The target was Immunity MXAN-0049 protein domain-containing protein, from Pseudomonadota.

Target sequence: MQYYILRHESPEGSFIDGDVTFSPALPDYYQVGKDIIRPGTRIGLVLDKRVKKLKADFFLTTCGAFFVSAAMKTVLEHLENDLLFLEADARYSSAQATENSYFLIHARHKMACFDYLNSEYAGKPMVLAKLANGTLAADYKARGIKKLRLQVREGTAPDFFFVDHIVWIDPLISETVVNAAISRKLRLNVEKISQEPL

Starting minibinder sequence: SEKLSLIDTFKAFRRTAQDLGIKSVEAEREFHLFLVEVQEQGNTKVTLEEAKKFMEQNEVIKKFPELVKESAKAIEKAIEEQRQ

This is the structural model for those sequences.
Amino acid sequence: MQYYILRHESPEGSFIDGDVTFSPALPDYYQVGKDIIRPGTRIGLVLDKRVKKLKADFFLTTCGAFFVSAAMKTVLEHLENDLLFLEADARYSSAQATENSYFLIHARHKMACFDYLNSEYAGKPMVLAKLANGTLAADYKARGIKKLRLQVREGTAPDFFFVDHIVWIDPLISETVVNAAISRKLRLNVEKISQEPL
Amino acid sequence: SEKLSLIDTFKAFRRTAQDLGIKSVEAEREFHLFLVEVQEQGNTKVTLEEAKKFMEQNEVIKKFPELVKESAKAIEKAIEEQRQ
């Protein structure tokens, strides 16, 4: 299975300026990969005045929350994922609703599939040495990633996921997601990556 | 000590870049990654000193010295405004 980095960059910019609110309020700050959002949580998205027309199918807000259009949600919900989709009340600063319906996508878990050997990142020799002697801290996160590679057992990865144990932004998607998005004429920015079978 | 939220810090950086006409996807990505790292350490705020140090040392962002300088001013101003 070929995987791709789903980049958040879009014609509207690399980040969409907007304020995201959660009702009820989160017990802590928003973070992907944490079980901090309940089903049924109401999402508000109020776009900054400089956002004039939001057409993206996938975007990132300044608080680190990802959103998808209804069309992109339709692609993802039929495929393998561990996502919670929460419909947002998405509005321009004028209070006018956005033309598309948008959903916050939340991953409660990340996948431990970072390829420490074939990726390029800061402190790699030290990390490899500590892995070899079993002294790498369980909560260590690799950073300064210049080349992301995955170690995925064939047929075990979801179609949409975030990688654990790294400081990284974008999710990974399967070629199945890419092909479905193309057939629906969605505008996704993807980067193909190499991966090694386990 | 004087700290600014991750969201307001990023807004200050992005707005400064826009005001200077600097359109670097890579610089925005690098700044966001810095904030992700702060968040992964359990923090929701940064000091001016932390943000300045990051921008001055980052291989991509440091190549835009006016962005570094003006972003630090914008962050400092935002910190001052929250005292109100």
């Amino acid at each position: 299975m070929q995987y791709y980095i789903l980049r958040h960059e879009s014609p509207e910019g690399s980040f969409i300026d907007g304020d995201v609110t959660f009702s009820p309020a989160l017990p802590d700050y928003y973070q992907v990969g944490k079980d901090i959002i309940r089903p049924g949580t109401r999402i508000g998205l109020v776009l900054d005045k400089r956002v004039k027309k939001l057409k993206a199918d996938f975007f990132l807000t300044t608080c680190g929350a990802f959103f998808v259009s209804a069309a992109m949600k339709t692609v993802l919900e039929h495929l393998e994922n561990d996502l919670l989709f929460l419909e947002a009340d998405a509005r321009y600063s004028s209070a006018q609703a956005t033309e598309n319906s948008y959903f916050l996508i939340h991953a409660r878990h990340k996948m431990a599939c970072f390829d420490y050997l074939n990726s390029e990142y800061a402190g790699k020799p030290m990390v490899l040495a500590k892995l070899a002697n079993g002294t790498l801290a369980a909560d260590y996160k690799a950073r300064g990633i210049k080349k992301l590679r995955l170690q995925v057992r064939e047929g075990t990865a979801p179609d949409f996921f975030f990688v654990d144990h790294i400081v990284w932004i974008d999710p990974l998607i399967s070629e199945t997601v890419v092909n479905a998005a193309i057939s629906r004429k969605l505008r996704l920015n993807v980067e193909k990556i190499s991966q090694e079978p386990l | 000590s004087e700290k600014l939220s991750l969201i307001d810090t990023f807004k200050a950086f992005r707005r400064t870049a826009q005001d200077l006409g600097i359109k670097s996807v890579e610089a925005e990505r690098e700044f966001h990654l810095f904030l992700v790292e702060v968040q992964e350490q359990g923090n929701t705020k940064v000091t001016l000193e932390e943000a300045k140090k990051f921008m001055e040392q980052n291989e991509v962002i440091k190549k835009f010295p006016e962005l570094v300088k003006e972003s630090a001013k914008a962050i400092e101003k935002a910190i001052e405004e929250q005292r109100q």

All structures and effects on binding below were computational predictions, not measurements.

## Mutant 1: R15G+R29M

In the starting binder, the first parent sequence, Arg15 paired with target Asp48 beside the like-charged Arg50, and Arg29 paired with target Asp170. In the model, R15G+R29M seemed strongly unfavorable to binding, and neither edit was kept.

Gly15 made no lasting contact, while Met29 settled against target Phe15, Leu60 and Ile169 as the binder shifted. The new hydrophobic packing apparently could not compensate for the contacts lost.

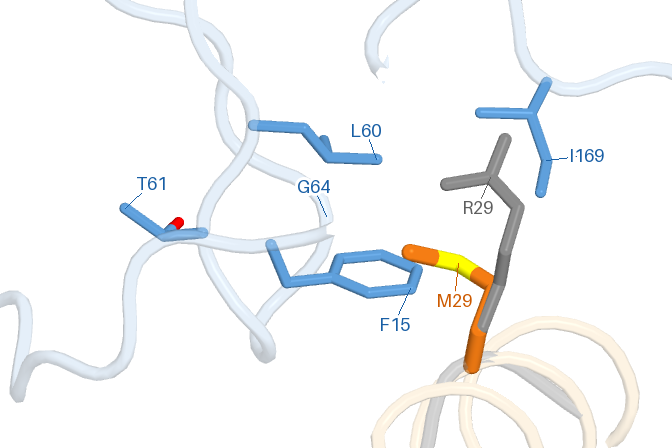
R29M near target Phe15, Leu60 and Ile169, with the old binder overlaid on the new pose (old side chain gray, new orange, target residues blue). In every panel, a dashed line is a polar contact in that particular model; the text follows the consensus of the predictions, so the two can differ.

## Mutant 2: H32Y+V36F

Binder His32 lay against target Phe15, Leu60 and Ile169, while Val36 only grazed target Val167. H32Y+V36F was predicted to be neutral for binding, so the parent sequence stayed.

Tyr32 retained target Phe15 and Ile169, and Phe36 reached Val167. Both sites seemed to have room for larger rings, with no net benefit.

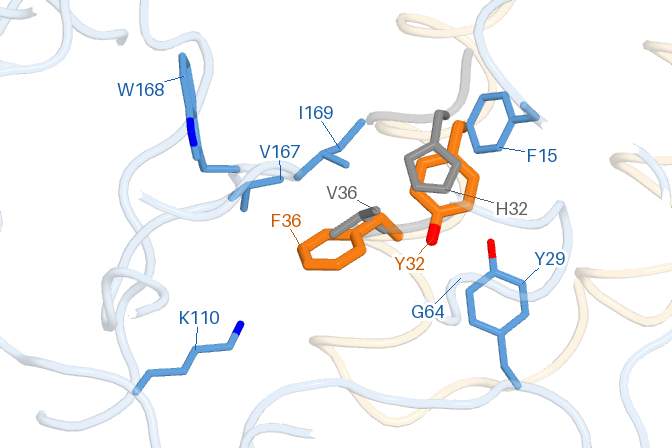
H32Y+V36F with target Phe15, Val167 and Ile169.

## Mutant 3: K11Y+L33A

Binder Lys11 formed a salt bridge with target Asp19, and Leu33 covered the target's Val167, Trp168 and Ile169 loop. The binder with K11Y+L33A was expected to bind far less avidly than the parent sequence.

No reliable pose emerged. Losing a charge pair and shrinking a hydrophobic side chain could both have contributed.

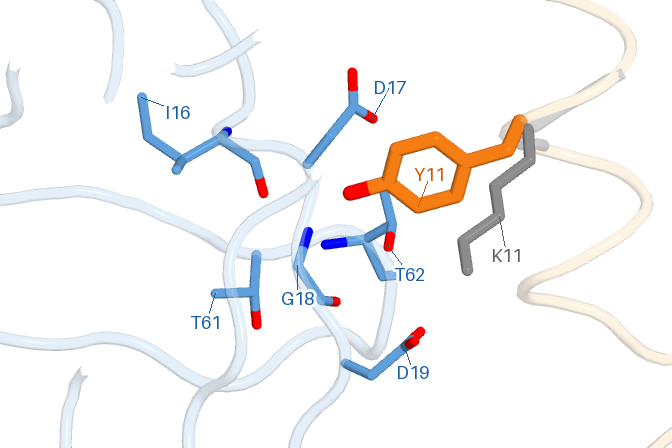
K11Y overlaid on the earlier pose, near target Asp17, Gly18 and Asp19.

## Mutant 4: L33Y+E37D

One helical turn from Leu33 and its hydrophobic contacts, binder Glu37 paired with target Arg143 and touched Val167. With L33Y+E37D, the computed association was disfavored relative to the parent sequence.

Asp37 kept the salt bridge and Tyr33 still met target Trp168 and Ile169, but neither reached Val167, which may explain the decline.

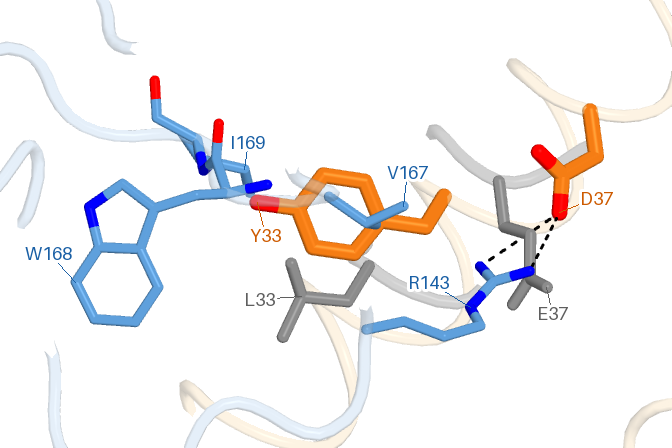
L33Y+E37D with target Arg143, Val167, Trp168 and Ile169.

## Mutant 5: L33I+V36G

Binder Leu33 rested on target Val167 through Ile169, with Val36 at the edge of that patch. In the L33I+V36G mutant, the predicted interaction was greatly weakened.

There was no dependable pose to explain it. Isoleucine branches closer to the backbone than leucine, and glycine destabilizes helices, so either packing or the binder's second helix may have suffered.

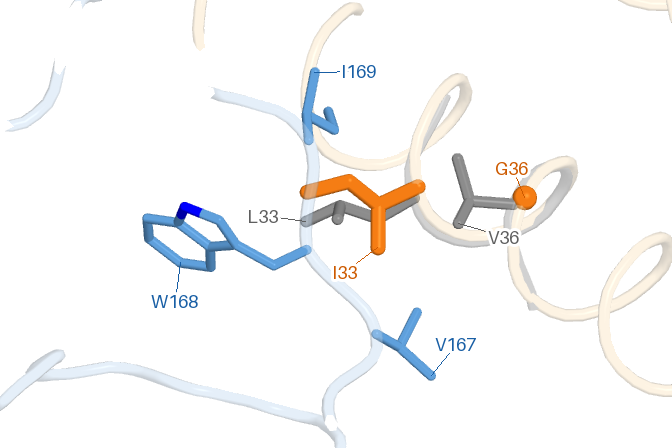
L33I+V36G overlaid on the earlier pose, beside target Val167, Trp168 and Ile169.

## Mutant 6: R29H+E40A

Binder Arg29 contacted target Ile169 and Asp170, while Glu40 formed salt bridges with target Lys110 and Lys141. Placed in the parent sequence, R29H+E40A seemed highly unfavorable to modelled binding.

His29 hydrogen-bonded to target Glu9, and Ala40 merely touched Lys141. Both positions gave up their salt bridges, plausibly costing more than the new hydrogen bond returned.

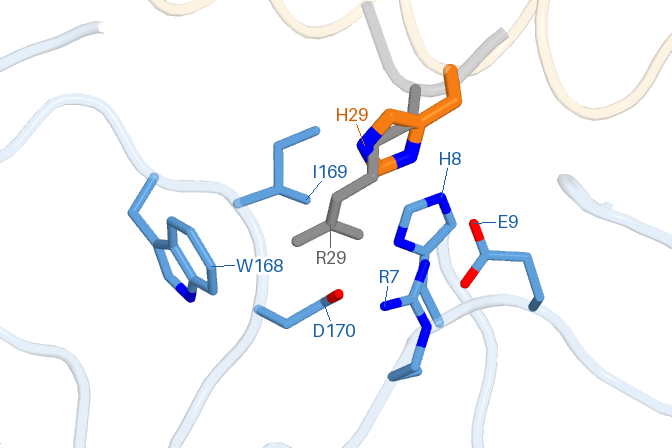
R29H with target Arg7, Glu9, Ile169 and Asp170.

## Mutant 7: E37K+E40L

Binder Glu37 and Glu40 faced the target's basic group of Arg143, Lys110 and Lys141. Relative to the parent sequence, E37K+E40L was predicted to be very detrimental to binding.

The binder moved, bringing both new side chains onto target Val167 and Ile169 and pulling binder Phe10 and Arg14 off target Phe15. Lost charge complementarity was the likely cause.

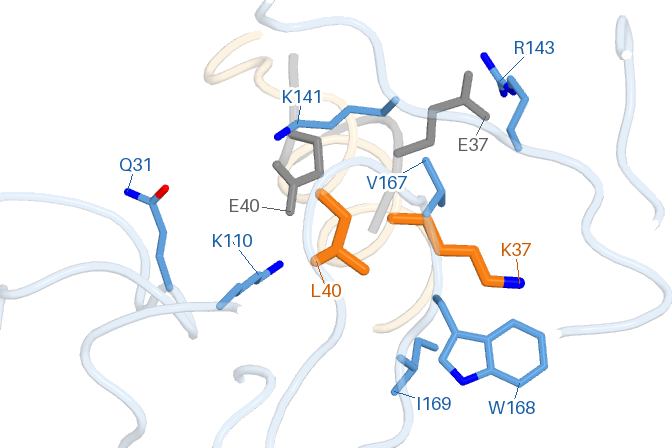
E37K+E40L with target Lys110, Lys141, Arg143, Val167 and Ile169.

## Mutant 8: F10Y+L33R

Binder Phe10 sat against target Phe15 and Thr62, and Leu33 against the target's hydrophobic loop. The binder with F10Y+L33R was expected to bind much less avidly than the parent sequence.

Its placement was too uncertain to read contacts from. Arginine's charge probably suited that loop poorly, though the added hydroxyl at position 10 could also have mattered.

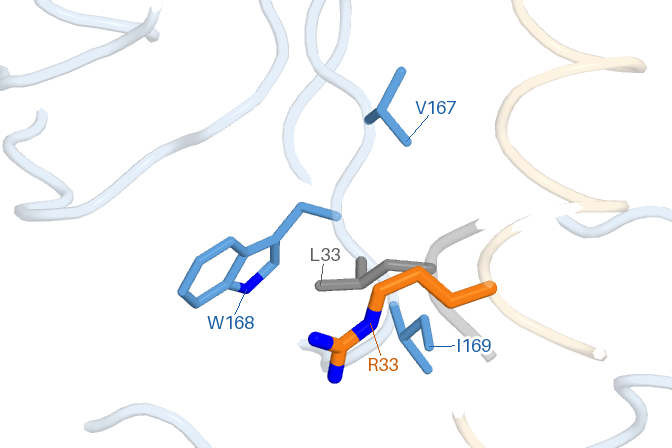
L33R with target Val167, Trp168 and Ile169.

## Mutant 9: R29F+L33F

Binder Arg29 and Leu33 shared target Ile169, with Leu33 also covering Val167 and Trp168. For the binder carrying R29F+L33F, the modelled association was disfavored relative to the parent sequence.

Phe29 met target Phe15, Leu60 and Ile169, while Phe33 kept only Val167. The pose shifted, and binder Lys11 lost target Asp19. As with Met29, a hydrophobic residue here may have drawn the binder out of register.

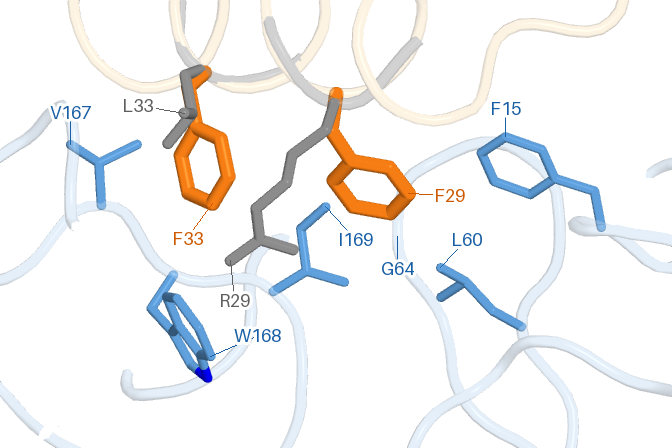
R29F+L33F near target Phe15, Leu60, Val167 and Ile169, with the old binder overlaid on the new pose.

## Mutant 10: R15Y+E37D

Binder Arg15 lay near both target Asp48 and Arg50, and Glu37 paired with target Arg143. In the R15Y+E37D mutant, the predicted interaction was greatly strengthened, and this became the parent sequence.

Tyr15 rested against target Arg50, and Asp37 held both Arg143 and Val167, although binder Arg14 let go of target Phe15. Replacing a repelling charge with a ring beside Arg50 was a plausible source of the gain, but neither edit was tried alone.

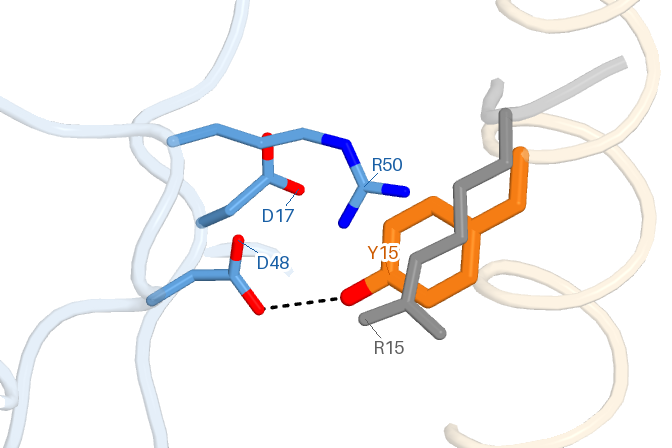
R15Y with target Asp17, Asp48 and Arg50.

## Mutant 11: F10T+K11Q

Binder Phe10 touched target Phe15 and Thr62, and Lys11 paired with target Asp19. In the new parent sequence, F10T+K11Q seemed inconsequential for computed binding and was not carried forward.

Thr10 only brushed the target, while Gln11 hydrogen-bonded to target Asp19. Binder Arg14 traded target Asp17 for Asp19 and Asp48, perhaps offsetting the lost packing.

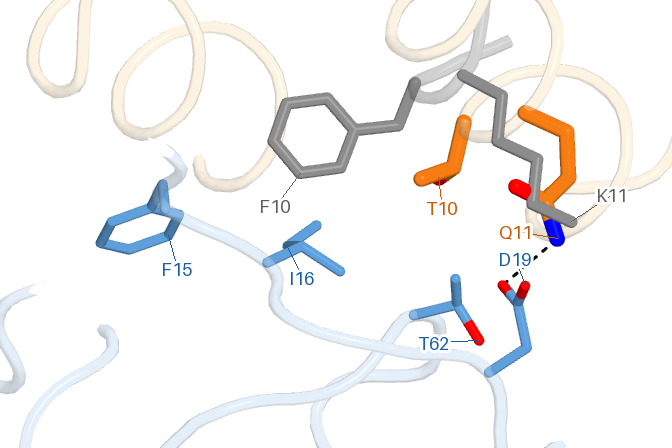
F10T+K11Q with target Phe15, Ile16, Asp19 and Thr62.

## Mutant 12: R29D+H32F

Binder Arg29 paired with target Asp170 but sat close to the positive Arg7, and His32 touched target Phe15 and Ile169. R29D+H32F was likely neutral for binding by this prediction, leaving the parent sequence unchanged.

Asp29 hydrogen-bonded to target His8 near the like-charged Glu9, and Phe32 added packing with target Leu60 and Gly64. The Asp170 salt bridge therefore looked dispensable, at least alongside Phe32.

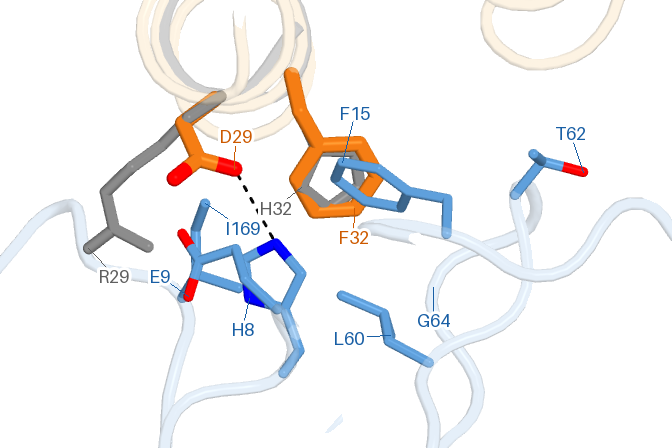
R29D+H32F with target His8, Glu9, Phe15, Leu60 and Ile169.

## Mutant 13: Y15S+D37T

Binder Tyr15 leaned on target Arg50, and Asp37 engaged target Arg143 and Val167. The binder with Y15S+D37T was expected to bind far less avidly than the parent sequence.

Ser15 and Thr37 hardly reached those partners. Small, uncharged side chains apparently offered the two target arginines too little surface and charge attraction.

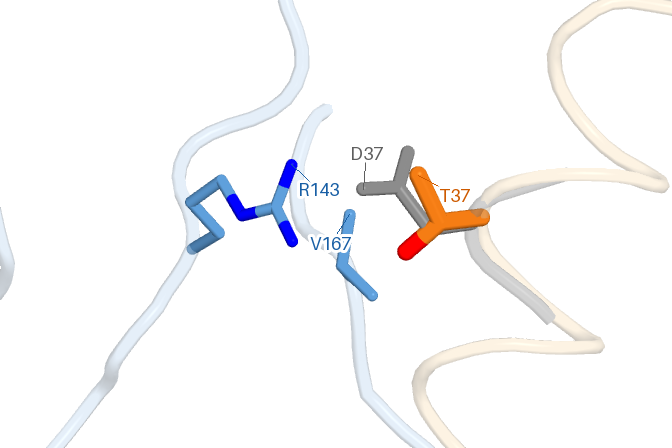
D37T with target Arg143 and Val167.

## Mutant 14: L33E+N43Q

Binder Leu33 covered the target's hydrophobic loop, whereas Asn43, in a binder loop, had no persistent target contact. With L33E+N43Q, the predicted association was heavily disfavored relative to the parent sequence.

Glu33 retained only target Val167, and binder Glu40 lost its salt bridges. Gln43 still made no lasting contact, so the charge at position 33 was the likelier cause.

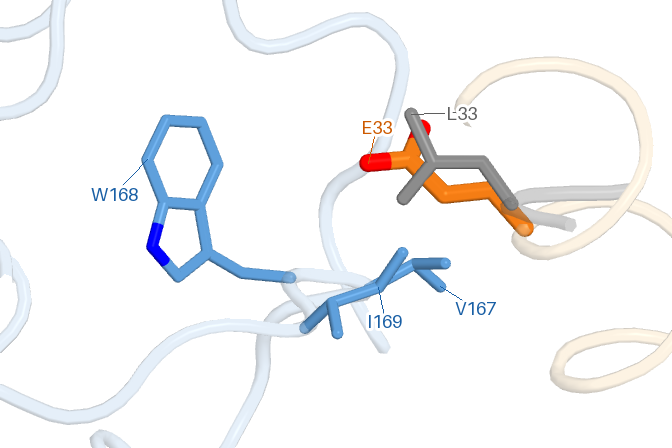
L33E with target Val167, Trp168 and Ile169.

## Mutant 15: I7F+Q41W

Binder Ile7 touched target Cys63, and Gln41 skimmed target Arg143. In the I7F+Q41W mutant, the modelled interaction was weakened compared with the parent sequence.

Phe7 met target Thr62 and Cys63, and Trp41 lay against Arg143. Both gained packing, so the contacts did not explain the result.

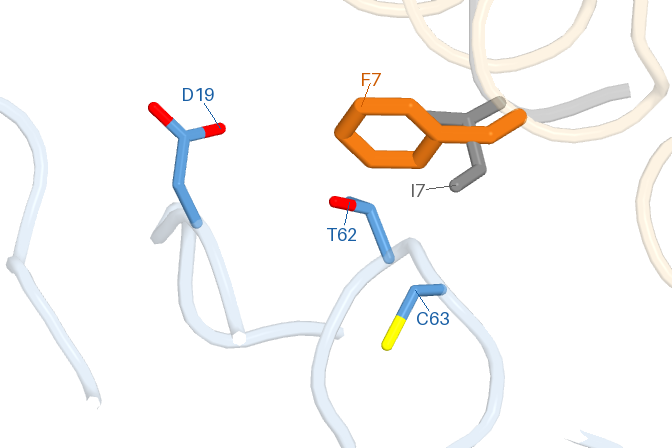
I7F with target Asp19, Thr62 and Cys63.

## Mutant 16: L33P+E40T

Binder Leu33 contacted target Val167 through Ile169, and Glu40 bridged target Lys110 and Lys141. Placed in the parent sequence, L33P+E40T seemed severely unfavorable to predicted binding.

The binder could not be placed reliably. Proline probably disturbed the second helix, and threonine lacked the charge to pair with the lysines.

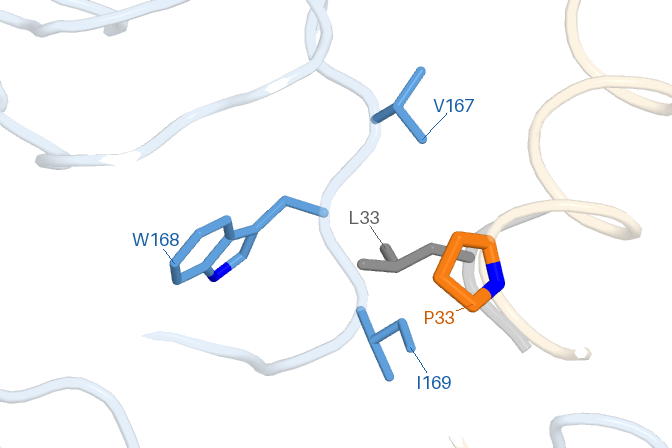
L33P with target Val167, Trp168 and Ile169.

## Mutant 17: R14F+Q39K

Binder Arg14 paired with target Asp17 and touched Thr62. Binder Gln39 lay along target Tyr29 and Gln31, hydrogen-bonding to the Tyr30 backbone. R14F+Q39K was predicted to be beneficial for binding, and both edits joined the parent sequence.

Phe14 fitted against target Phe15, Asp17 and Thr62, while Lys39 preserved the glutamine's contacts. Binder Lys11 and Tyr15 took over the polar contacts with target Asp17. The gain may have come from adding aromatic packing while keeping that acid satisfied, though the edits were not separated.

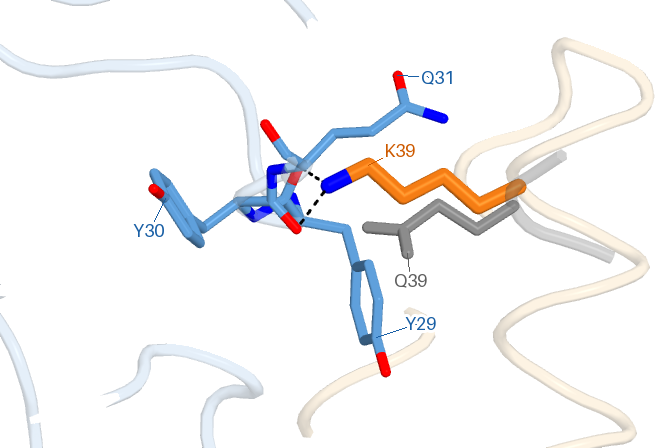
Q39K with target Tyr29, Tyr30 and Gln31.

## Mutant 18: I7Y+F10Q

Binder Ile7 now touched target Tyr29 and Cys63, and Phe10 touched target Phe15 and Thr62. The binder with I7Y+F10Q was expected to bind much less avidly than the parent sequence.

Tyr7 kept only target Tyr29, Gln10 made glancing contacts, and a shifted pose took binder Phe14 off target Phe15 and Asp17. Since Thr10 had been tolerated and Phe7 had accompanied a decline, bulk at position 7 was a reasonable suspect.

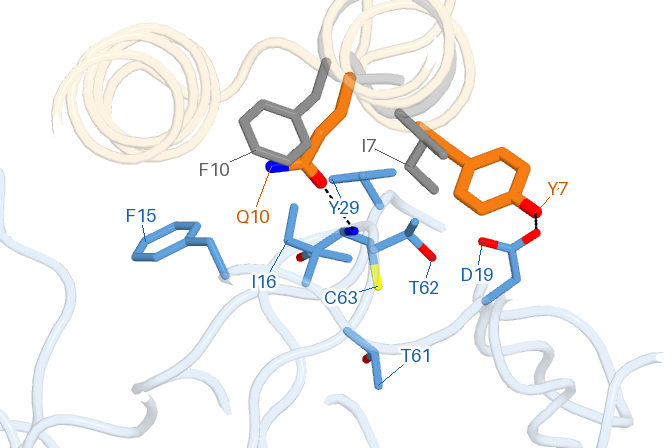
I7Y+F10Q with target Phe15, Tyr29, Thr62 and Cys63.

## What the predictions favored

The best design was mutant 17, carrying R14F+R15Y+E37D+Q39K. It ranked far above the start in predicted binding, with a confidently modelled interface.

Final sequence: SEKLSLIDTFKAFFYTAQDLGIKSVEAEREFHLFLVDVKEQGNTKVTLEEAKKFMEQNEVIKKFPELVKESAKAIEKAIEEQRQ

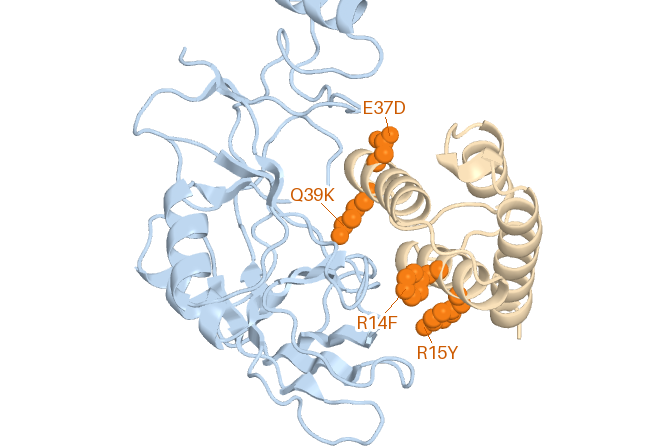
The whole final complex, with the target pale blue, the binder pale orange and side chains that differ from the start as orange spheres.

Because edits came in pairs, preferences at single positions remained inferences. On the binder's first helix, the predictions favored aromatic residues at 14 and 15, facing target Phe15, Asp17 and Thr62, with Lys11 serving target Asp17 and Asp19. Position 7 did best as isoleucine, while Thr10 with Gln11 was tolerated when Arg14 was still present.

On the second helix, they favored leucine at 33 against target Val167, Trp168 and Ile169, and every mutant replacing it fared worse. They also favored acids at 37 and 40, opposite target Arg143, Lys110 and Lys141. Position 32 accepted several aromatic rings, and position 39 suited a long hydrogen-bond donor reaching the backbone of target Tyr30.

The changes to avoid, by these predictions, were large rings at binder position 7, very small residues at 15, hydrophobic residues at 29, charge or altered shape at 33, loss of the acids at 37 and 40, and glycine or proline within the contacting helices.